Nanobody mutations against a Bacteroidota HTH cro/C1-type domain-containing protein

Target, an HTH cro/C1-type domain-containing protein from Bacteroidota: MAKQKKATPPPTDFDIFLKKVGDRMREIRTKKGFSNYEIFAFEHNLGRSQYGKYENGTEDLRLSSLHKVISSFDMTFEEFFSEGFE

Starting nanobody, with each chain numbered sequentially: QVKLQQSGGGLVQPGGSLRLSCAASESFGIIINSGWYRQAPGNQRELVATIFFTGRTTYADSVKGRFTISRDNAKNTVYLQMNNLEPGDTAVYYCNLIVLFYDEPGGEYWGQGTQVTVSS

Predicted starting complex, target first:
């Protein structure tokens, strides 16, 4: 295959949103004393690999999955989205 | 798939007003973020206004005070009210929605584009 010059496409608005969601999840989890995301995911019946991808902003997100994570934090959607989304 | 239908553009004199609409054809998603972009010939597409799930809005400096983004969640519709239009506002305007669905992956969706022409 011919080698060719490639430019990384810029992130879409959805890619940026996913990163912000992941950053917010990590912030809340660590503030609540869960330093290990795998232990947090196991204890709240969240898939460890899947949850790790949510925190890294590298996986598509469903509302049902987001709701389950936010509920695991004992937060409302409004509280979750109050910081970090600008 | 979600389809976006834009309307409300056209030809207007300087100082005039237009209201753009962007309606989603379906149904059970939540619009988490909405934006309006514009692209004049020979230019890159630029962000004009956004409205987030919480109701927070932002605007490009060039339109601040003249344009207002809003939404009607019951109609799955996002609006851009454009007042005191100037020739420099001439562009194709595109809506952009970030939508989450209950049991399907969310995504980013673009309208087909609406021409706005402000002519002297």
């Amino acid at each position: 295959m011919a080698k060719q010059k490639k430019a990384t496409p810029p992130p879409t608005d959805f890619d940026i949103f996913l990163k912000k969601v992941g950053d917010r999840m990590r912030e809340i989890r660590t503030k609540k004393g869960f330093s290990n995301y795998e232990i947090f995911a196991f204890e709240h019946n969240l898939g460890r690999s899947q949850y790790g991808k949510y925190e890294n902003g590298t996986e598509d997100l469903r509302l049902s999955s987001l709701h389950k994570v936010i509920s695991s934090f004992d937060m409302t959607f409004e509280e979750f989205f109050s910081e970090g989304f600008e | 798939q979600v389809k976006l239908q834009q309307s409300g553009g056209g030809l207007v004199q300087p100082g005039g007003s237009l209201r753009l609409s962007c309606a989603a054809s379906e149904s059970f998603g939540i619009i988490i973020n909405s934006g309006w972009y514009r692209q004049a010939p020979g230019n890159q597409r630029e962000l004009v206004a956004t409205i987030f799930f919480t109701g927070r809005t932002t605007y490009a400096d060039s339109v601040k005070g003249r344009f207002t983004i809003s939404r009607d969640n019951a109609k799955n519709t996002v609006y851009l009210q454009m007042n005191n239009l100037e020739p420099g506002d001439t562009a194709v305007y595109y809506c952009n929605l970030i939508v989450l669905f209950y049991d399907e992956p969310g995504g980013e969706y673009w309208g087909q584009g609406t021409q706005v022409t402000v002519s002297s």

Nothing here is measured by experiment; both the structures and the effects on binding are computational predictions.

1. Q: The starting nanobody is the first baseline. In its CDR3 loop, Phe101 forms a backbone-to-backbone hydrogen bond with target Leu63. What does isoleucine in place of Phe101 do? A: It is predicted to impair binding severely, and the variant cannot be placed reliably on the target. Although the bond uses no side-chain atoms, isoleucine branches close to the backbone and lacks the ring, so it may change the loop shape that presents that bond.

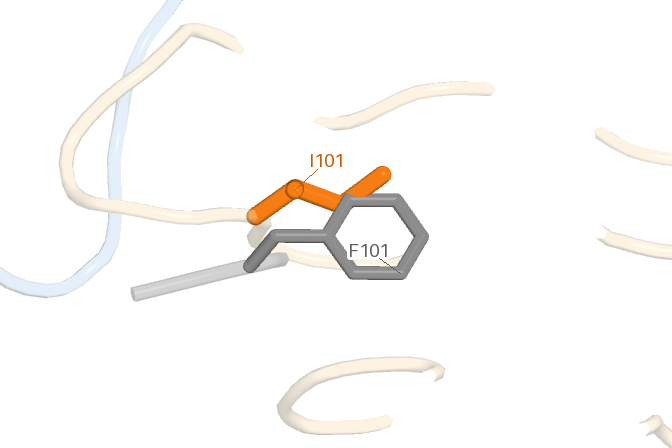
Isoleucine (orange) in place of Phe101 (gray), overlaid on the baseline pose; target residues, blue in other close-ups, are too distant to appear. Dashes in these pictures mark polar contacts in a single prediction; the text goes by what most predictions agree on, which may be fewer bonds.

2. Q: Gly107 in CDR3 only grazes target Phe14. How does alanine in place of Gly107 fare? A: It scores far below the baseline, with no dependable model of the complex. Glycine can adopt backbone angles that are costly for other residues, and the loop may need that freedom here.

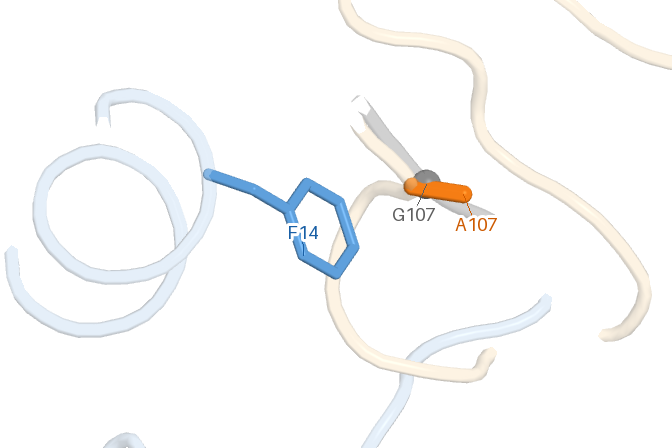
Alanine in place of Gly107, overlaid on the baseline pose beside target Phe14.

3. Q: Ile32 in CDR1 rests against target Phe17, while Arg56 in CDR2 hydrogen-bonds to the backbone of target Phe85. What follows from tyrosine in place of Ile32 together with phenylalanine in place of Arg56? A: The pair is predicted to be very damaging, and no convincing binding arrangement emerges. Tyrosine may crowd a nonpolar contact, and phenylalanine's side chain cannot donate a hydrogen bond, but the effects of the two mutations cannot be separated.

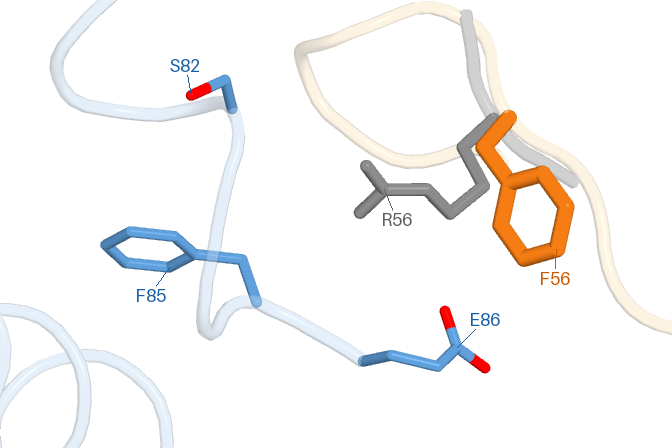
Phenylalanine in place of Arg56, overlaid on the baseline pose near target Ser82, Phe85 and Glu86.

4. Q: Pro105 in CDR3 lies against target Asp60 and Arg62. What is the effect of leucine in place of Pro105? A: The variant scores far below the baseline, and its position on the target is uncertain. Proline's ring restricts the backbone and probably helps hold a bend that the more flexible leucine does not.

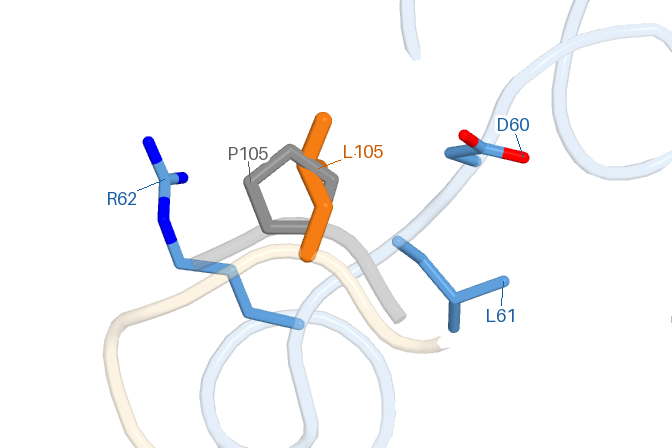
Leucine in place of Pro105, with target Asp60, Leu61 and Arg62.

5. Q: Glu108 in CDR3 touches target Asp13 and hydrogen-bonds to its backbone, bringing negative charges close together. How does tyrosine in place of Glu108 compare? A: It is predicted to impair binding, and no trustworthy complex results. Tyrosine removes the like-charge pairing, but glutamate's hydrogen bond may be worth more than the repulsion costs.

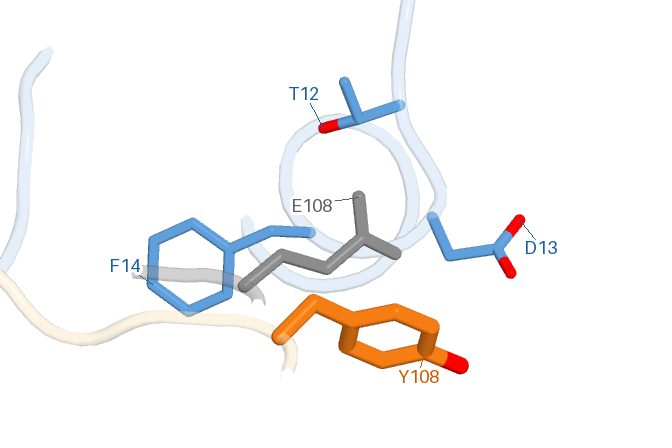
Tyrosine in place of Glu108, with target Thr12, Asp13 and Phe14.

6. Q: Phe53 in CDR2 contacts target Phe81, and Phe101 in CDR3 pairs its backbone with that of target Leu63. What happens with valine in place of Phe53 and isoleucine in place of Phe101? A: Together they are predicted to impair binding greatly, leaving no reliable placement. The mutation at 101 is very damaging alone in variant 1 and could account for this, so little can be learned about valine at 53.

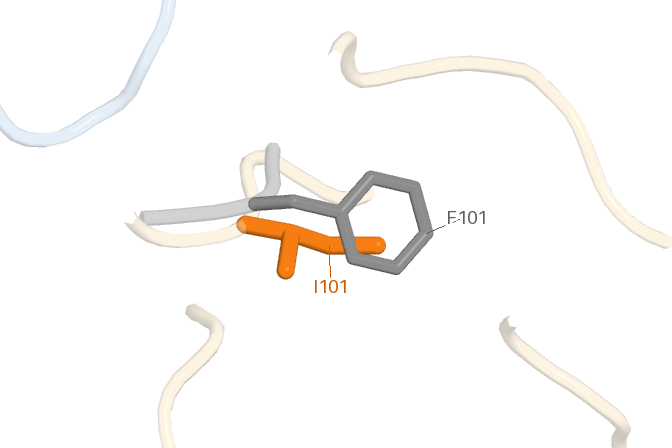
Isoleucine in place of Phe101, with no target residue near enough to draw.

7. Q: In CDR3, Asp103 hydrogen-bonds to target Ser64 and, through its own backbone, to target Arg62. Nearby Gly106 bonds backbone to backbone with target Leu61. What comes of glutamine in place of Asp103 plus valine in place of Gly106? A: This variant scores far below the baseline and has no well-defined bound position. The longer glutamine might miss the serine, or valine might distort the backbone pairing; either or both could be responsible.

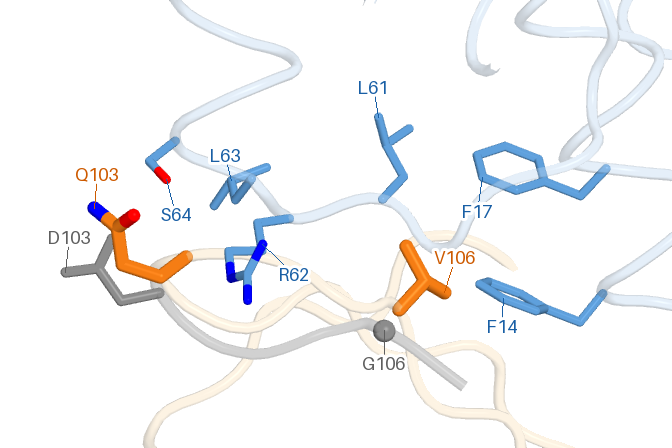
Glutamine in place of Asp103 and valine in place of Gly106, overlaid on the baseline pose near target Leu61, Arg62 and Ser64.

8. Q: Glu104 in CDR3 makes only glancing contact with target Leu61 and Arg62. What does aspartate in place of Glu104 do? A: The mutation is predicted to be damaging, and the complex is no longer modelled with confidence. It keeps the charge and shortens the side chain by one carbon. The sparse contacts do not explain the result.

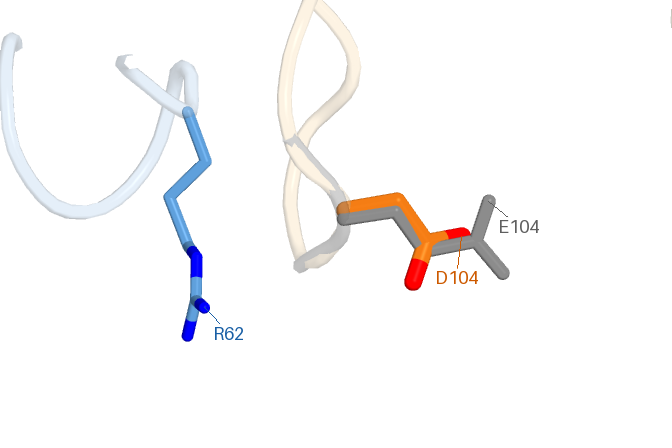
Aspartate in place of Glu104, beside target Arg62.

9. Q: Phe101 in CDR3 meets target Leu63 through a main-chain hydrogen bond. How does alanine in place of Phe101 fare? A: It scores far below the baseline, without a credible placement. Alanine is unbranched, so branching cannot explain both replacements at this position. Their shared loss is the aromatic ring, which may support the loop's shape.

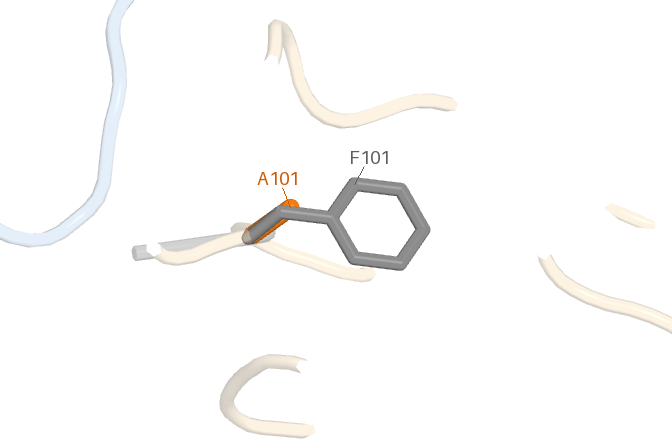
Alanine in place of Phe101, with no target residue close enough to show.

10. Q: Tyr102 in CDR3 leans on target Ser64 and hydrogen-bonds to it through the nanobody backbone. What is the effect of glutamine in place of Tyr102? A: It is predicted to improve binding and becomes the baseline. Gln102 gives up the packing against target Ser64, keeps the hydrogen bonding and adds a backbone-to-backbone bond with target Leu63. A slimmer polar side chain may let the main chains settle together more easily.

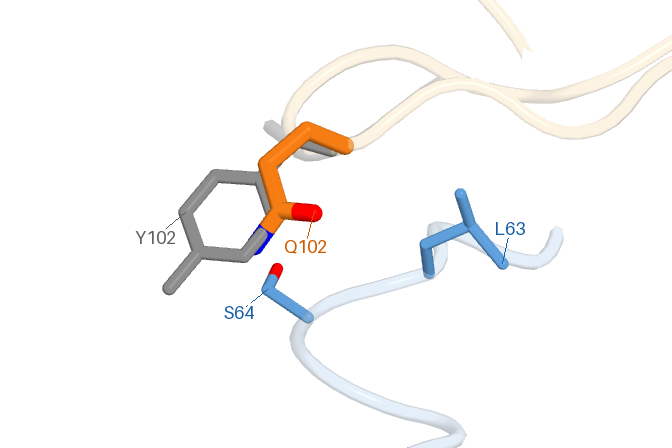
Glutamine in place of Tyr102, with target Leu63 and Ser64.

11. Q: In the baseline carrying Gln102, Phe52 in CDR2 sits against target Phe81 and Phe85. How does leucine in place of Phe52 compare? A: Leucine is predicted to be highly damaging, and the bound arrangement becomes uncertain. It is still hydrophobic, but probably lacks the broad, flat surface that suits these aromatic partners.

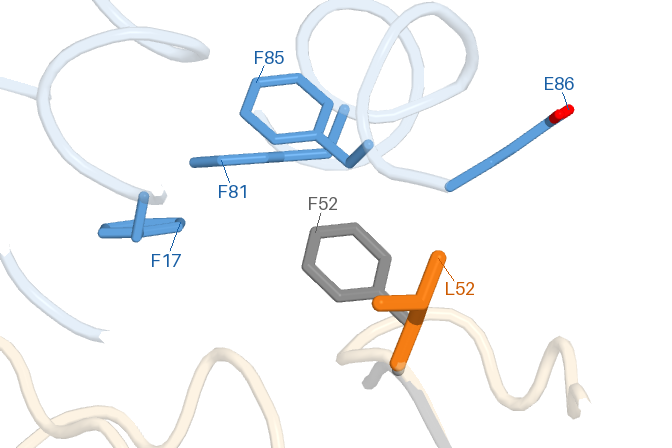
Leucine in place of Phe52, overlaid on the baseline pose among target Phe17, Phe81, Phe85 and Glu86.

12. Q: Asn33 in CDR1 has no consistent target contact, and Glu104 in CDR3 just brushes target Leu61 and Arg62. What follows from tryptophan in place of Asn33 with valine in place of Glu104? A: The variant scores above the baseline, and both mutations are carried forward. Trp33 reaches target Asp13, nanobody Asn96 gains a hydrogen bond to the same aspartate, and Val104 remains at the fringe of the interface. The large ring plausibly adds useful contact surface, but neither mutation is tested alone, so neither can take the credit.

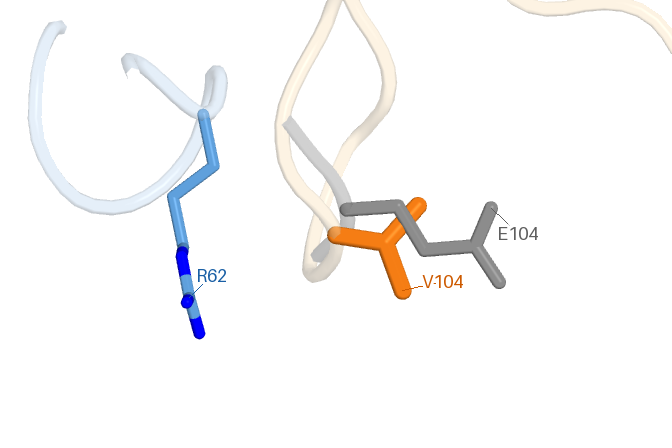
Valine in place of Glu104, beside target Arg62.

13. Q: Gly35 in CDR1 makes no lasting contact with the target. What does isoleucine in place of Gly35 do? A: It is predicted to be advantageous and joins the baseline. Ile35 and framework Tyr37 now press against target Asp13, while nanobody Trp33 gains contact with target Ile16 and Phe17. The added side chain seems to fill a gap and help its neighbours fit along this target helix.

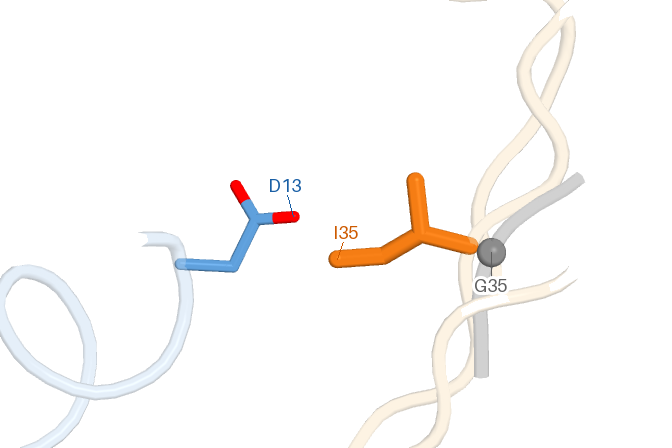
Isoleucine in place of Gly35, beside target Asp13.

14. Q: In CDR3, Asn96 hydrogen-bonds to target Asp13, and Ile98 nestles among target Asp13, Phe14 and Phe17. What happens with arginine in place of Asn96 and alanine in place of Ile98? A: The pair is predicted to impair binding severely. The nanobody shifts, Arg96 finds no steady partner despite a charge that might suit the aspartate, and Ala98 reaches only target Phe14. Nanobody Trp33 also loses target Ile16 and Phe17, and nanobody Ile35 loses target Asp13. Arginine may be too long and alanine too small, though their shares of the damage are unknown.

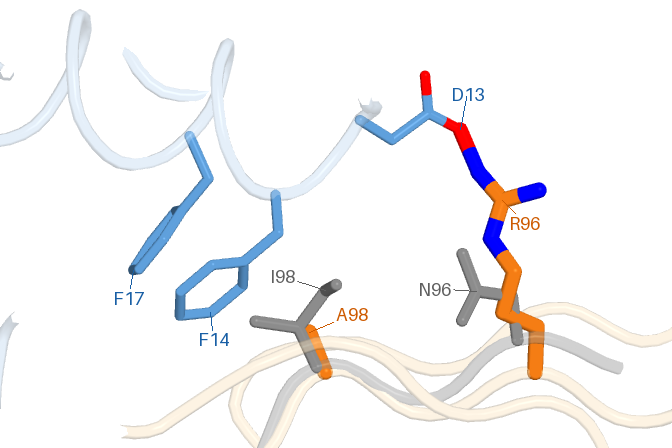
Arginine in place of Asn96 and alanine in place of Ile98, with target Asp13, Phe14 and Phe17.

15. Q: Asp103 in CDR3 hydrogen-bonds to target Ser64 with its side chain and to target Arg62 with its backbone. How does proline in place of Asp103 fare? A: It scores far below the baseline and yields no dependable complex. Proline has no polar side chain to offer the serine, and its ring may force an unsuitable bend in a stretch that relies on backbone bonds.

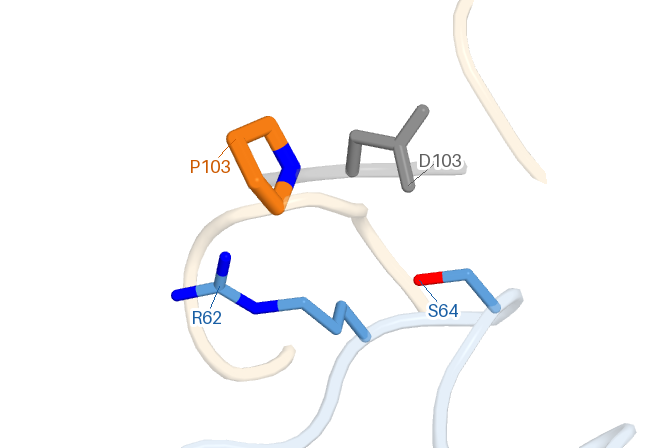
Proline in place of Asp103, overlaid on the baseline pose near target Arg62 and Ser64.

16. Q: Gly107 in CDR3 is still only lightly in contact with target Phe14. What is the effect of isoleucine in place of Gly107? A: The mutation is predicted to be very damaging. Ile107 itself still only skims the phenylalanine. Nanobody Trp33 gains contact with target Lys20, but it and nanobody Asn96 lose their interactions with target Asp13, and nanobody Leu100 loses target Leu61. Along with the alanine result, this suggests that a side chain here disturbs the loop, with effects that spread across the interface.

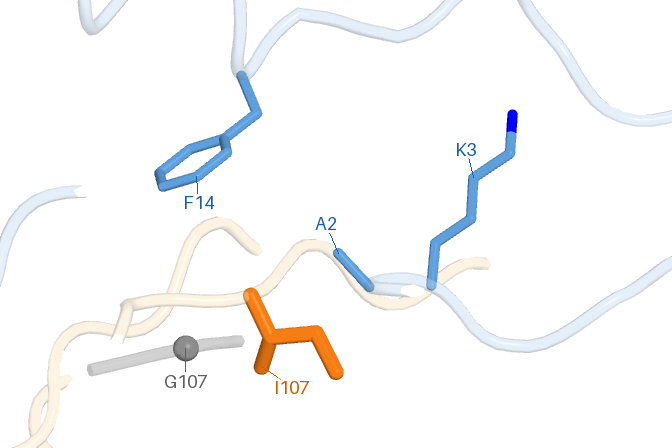
Isoleucine in place of Gly107, with target Ala2, Lys3 and Phe14.

17. Q: Ile98 in CDR3 fits against target Asp13, Phe14 and Phe17. How does threonine in place of Ile98 compare? A: Threonine scores far below the baseline. It keeps contact with the phenylalanines but loses target Asp13, as does the packing from nanobody Trp33 and Tyr37. Nanobody Phe52 also loses target Phe17. A smaller, polar side chain probably fills this partly aromatic site poorly and loosens the surrounding fit.

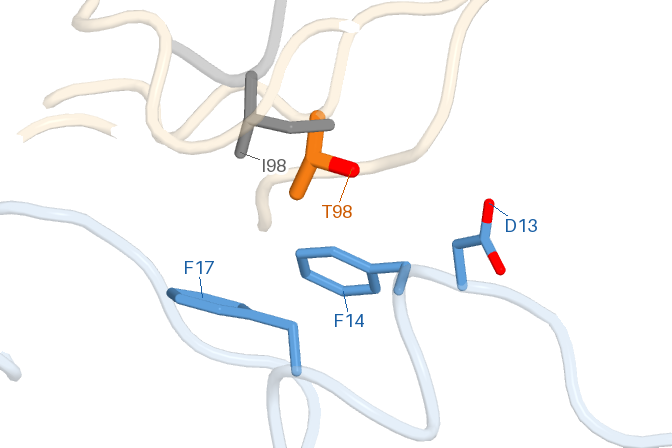
Threonine in place of Ile98, with target Asp13, Phe14 and Phe17.

18. Q: Phe52 in CDR2 now contacts target Phe17, Phe81 and Phe85. What does tryptophan in place of Phe52 do? A: It is predicted to improve binding and is kept. Trp52 lies against target Phe17, Lys20, Phe85 and Glu86 and hydrogen-bonds to the backbone of target Phe85. This position's packing with target Phe81 is lost, as is the bond between nanobody Gln102 and target Leu63. The wider ring system and its NH donor probably outweigh those losses, which fits the poor showing of the smaller, nonaromatic leucine.

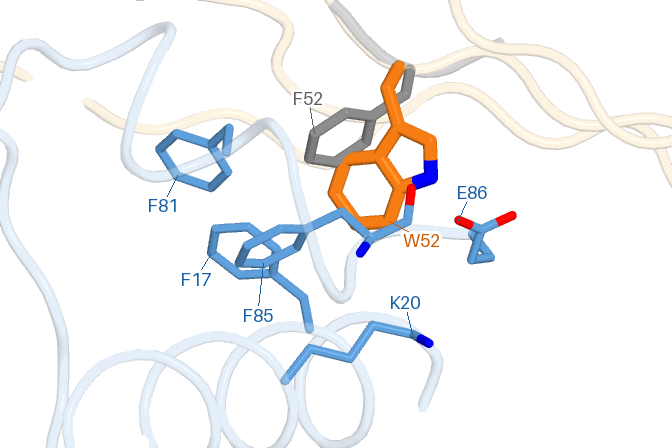
Tryptophan in place of Phe52, among target Phe17, Lys20, Phe81, Phe85 and Glu86.

The best design overall is variant 18, which carries tryptophan in place of Asn33, isoleucine in place of Gly35, tryptophan in place of Phe52, glutamine in place of Tyr102 and valine in place of Glu104. It scores far above the starting nanobody, and its interface is predicted with confidence.

Its sequence: QVKLQQSGGGLVQPGGSLRLSCAASESFGIIIWSIWYRQAPGNQRELVATIWFTGRTTYADSVKGRFTISRDNAKNTVYLQMNNLEPGDTAVYYCNLIVLFQDVPGGEYWGQGTQVTVSS

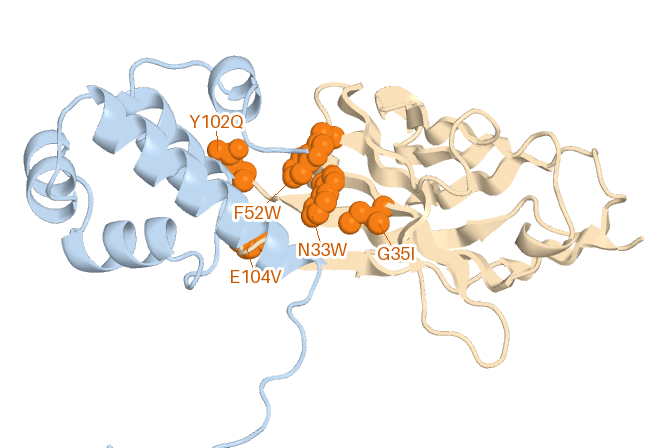
The whole final complex, with the target pale blue, the nanobody pale orange and the side chains that differ from the start as orange spheres.

Against this target, the predictions favor broad hydrophobic coverage of target Phe14, Ile16, Phe17, Phe81 and Phe85. On the nanobody, that means a large aromatic at 52, preferably tryptophan, and a substantial nonpolar side chain at 98, supported by Ile32, Trp33, Phe53 and Leu100. Around target Asp13, they favor packing from nanobody Ile35 and neutral hydrogen-bond partners at Tyr37 and Asn96. Nanobody Glu108 is preferred to tyrosine despite its charge, and nanobody Arg56 ends up in a salt bridge with target Glu86.

The predictions also favor a CDR3 shaped for backbone hydrogen bonding from positions 101, 102, 103 and 106 to the target stretch from Leu61 to Ser64. In the nanobody, this means keeping Phe101, Asp103, Pro105, Gly107 and probably Gly106, with glutamine preferred to tyrosine at 102. The mutations to avoid are those that remove the ring at 52 or 101, make 98 smaller and polar, add a side chain at 107, or remove proline from 105 or introduce it at 103.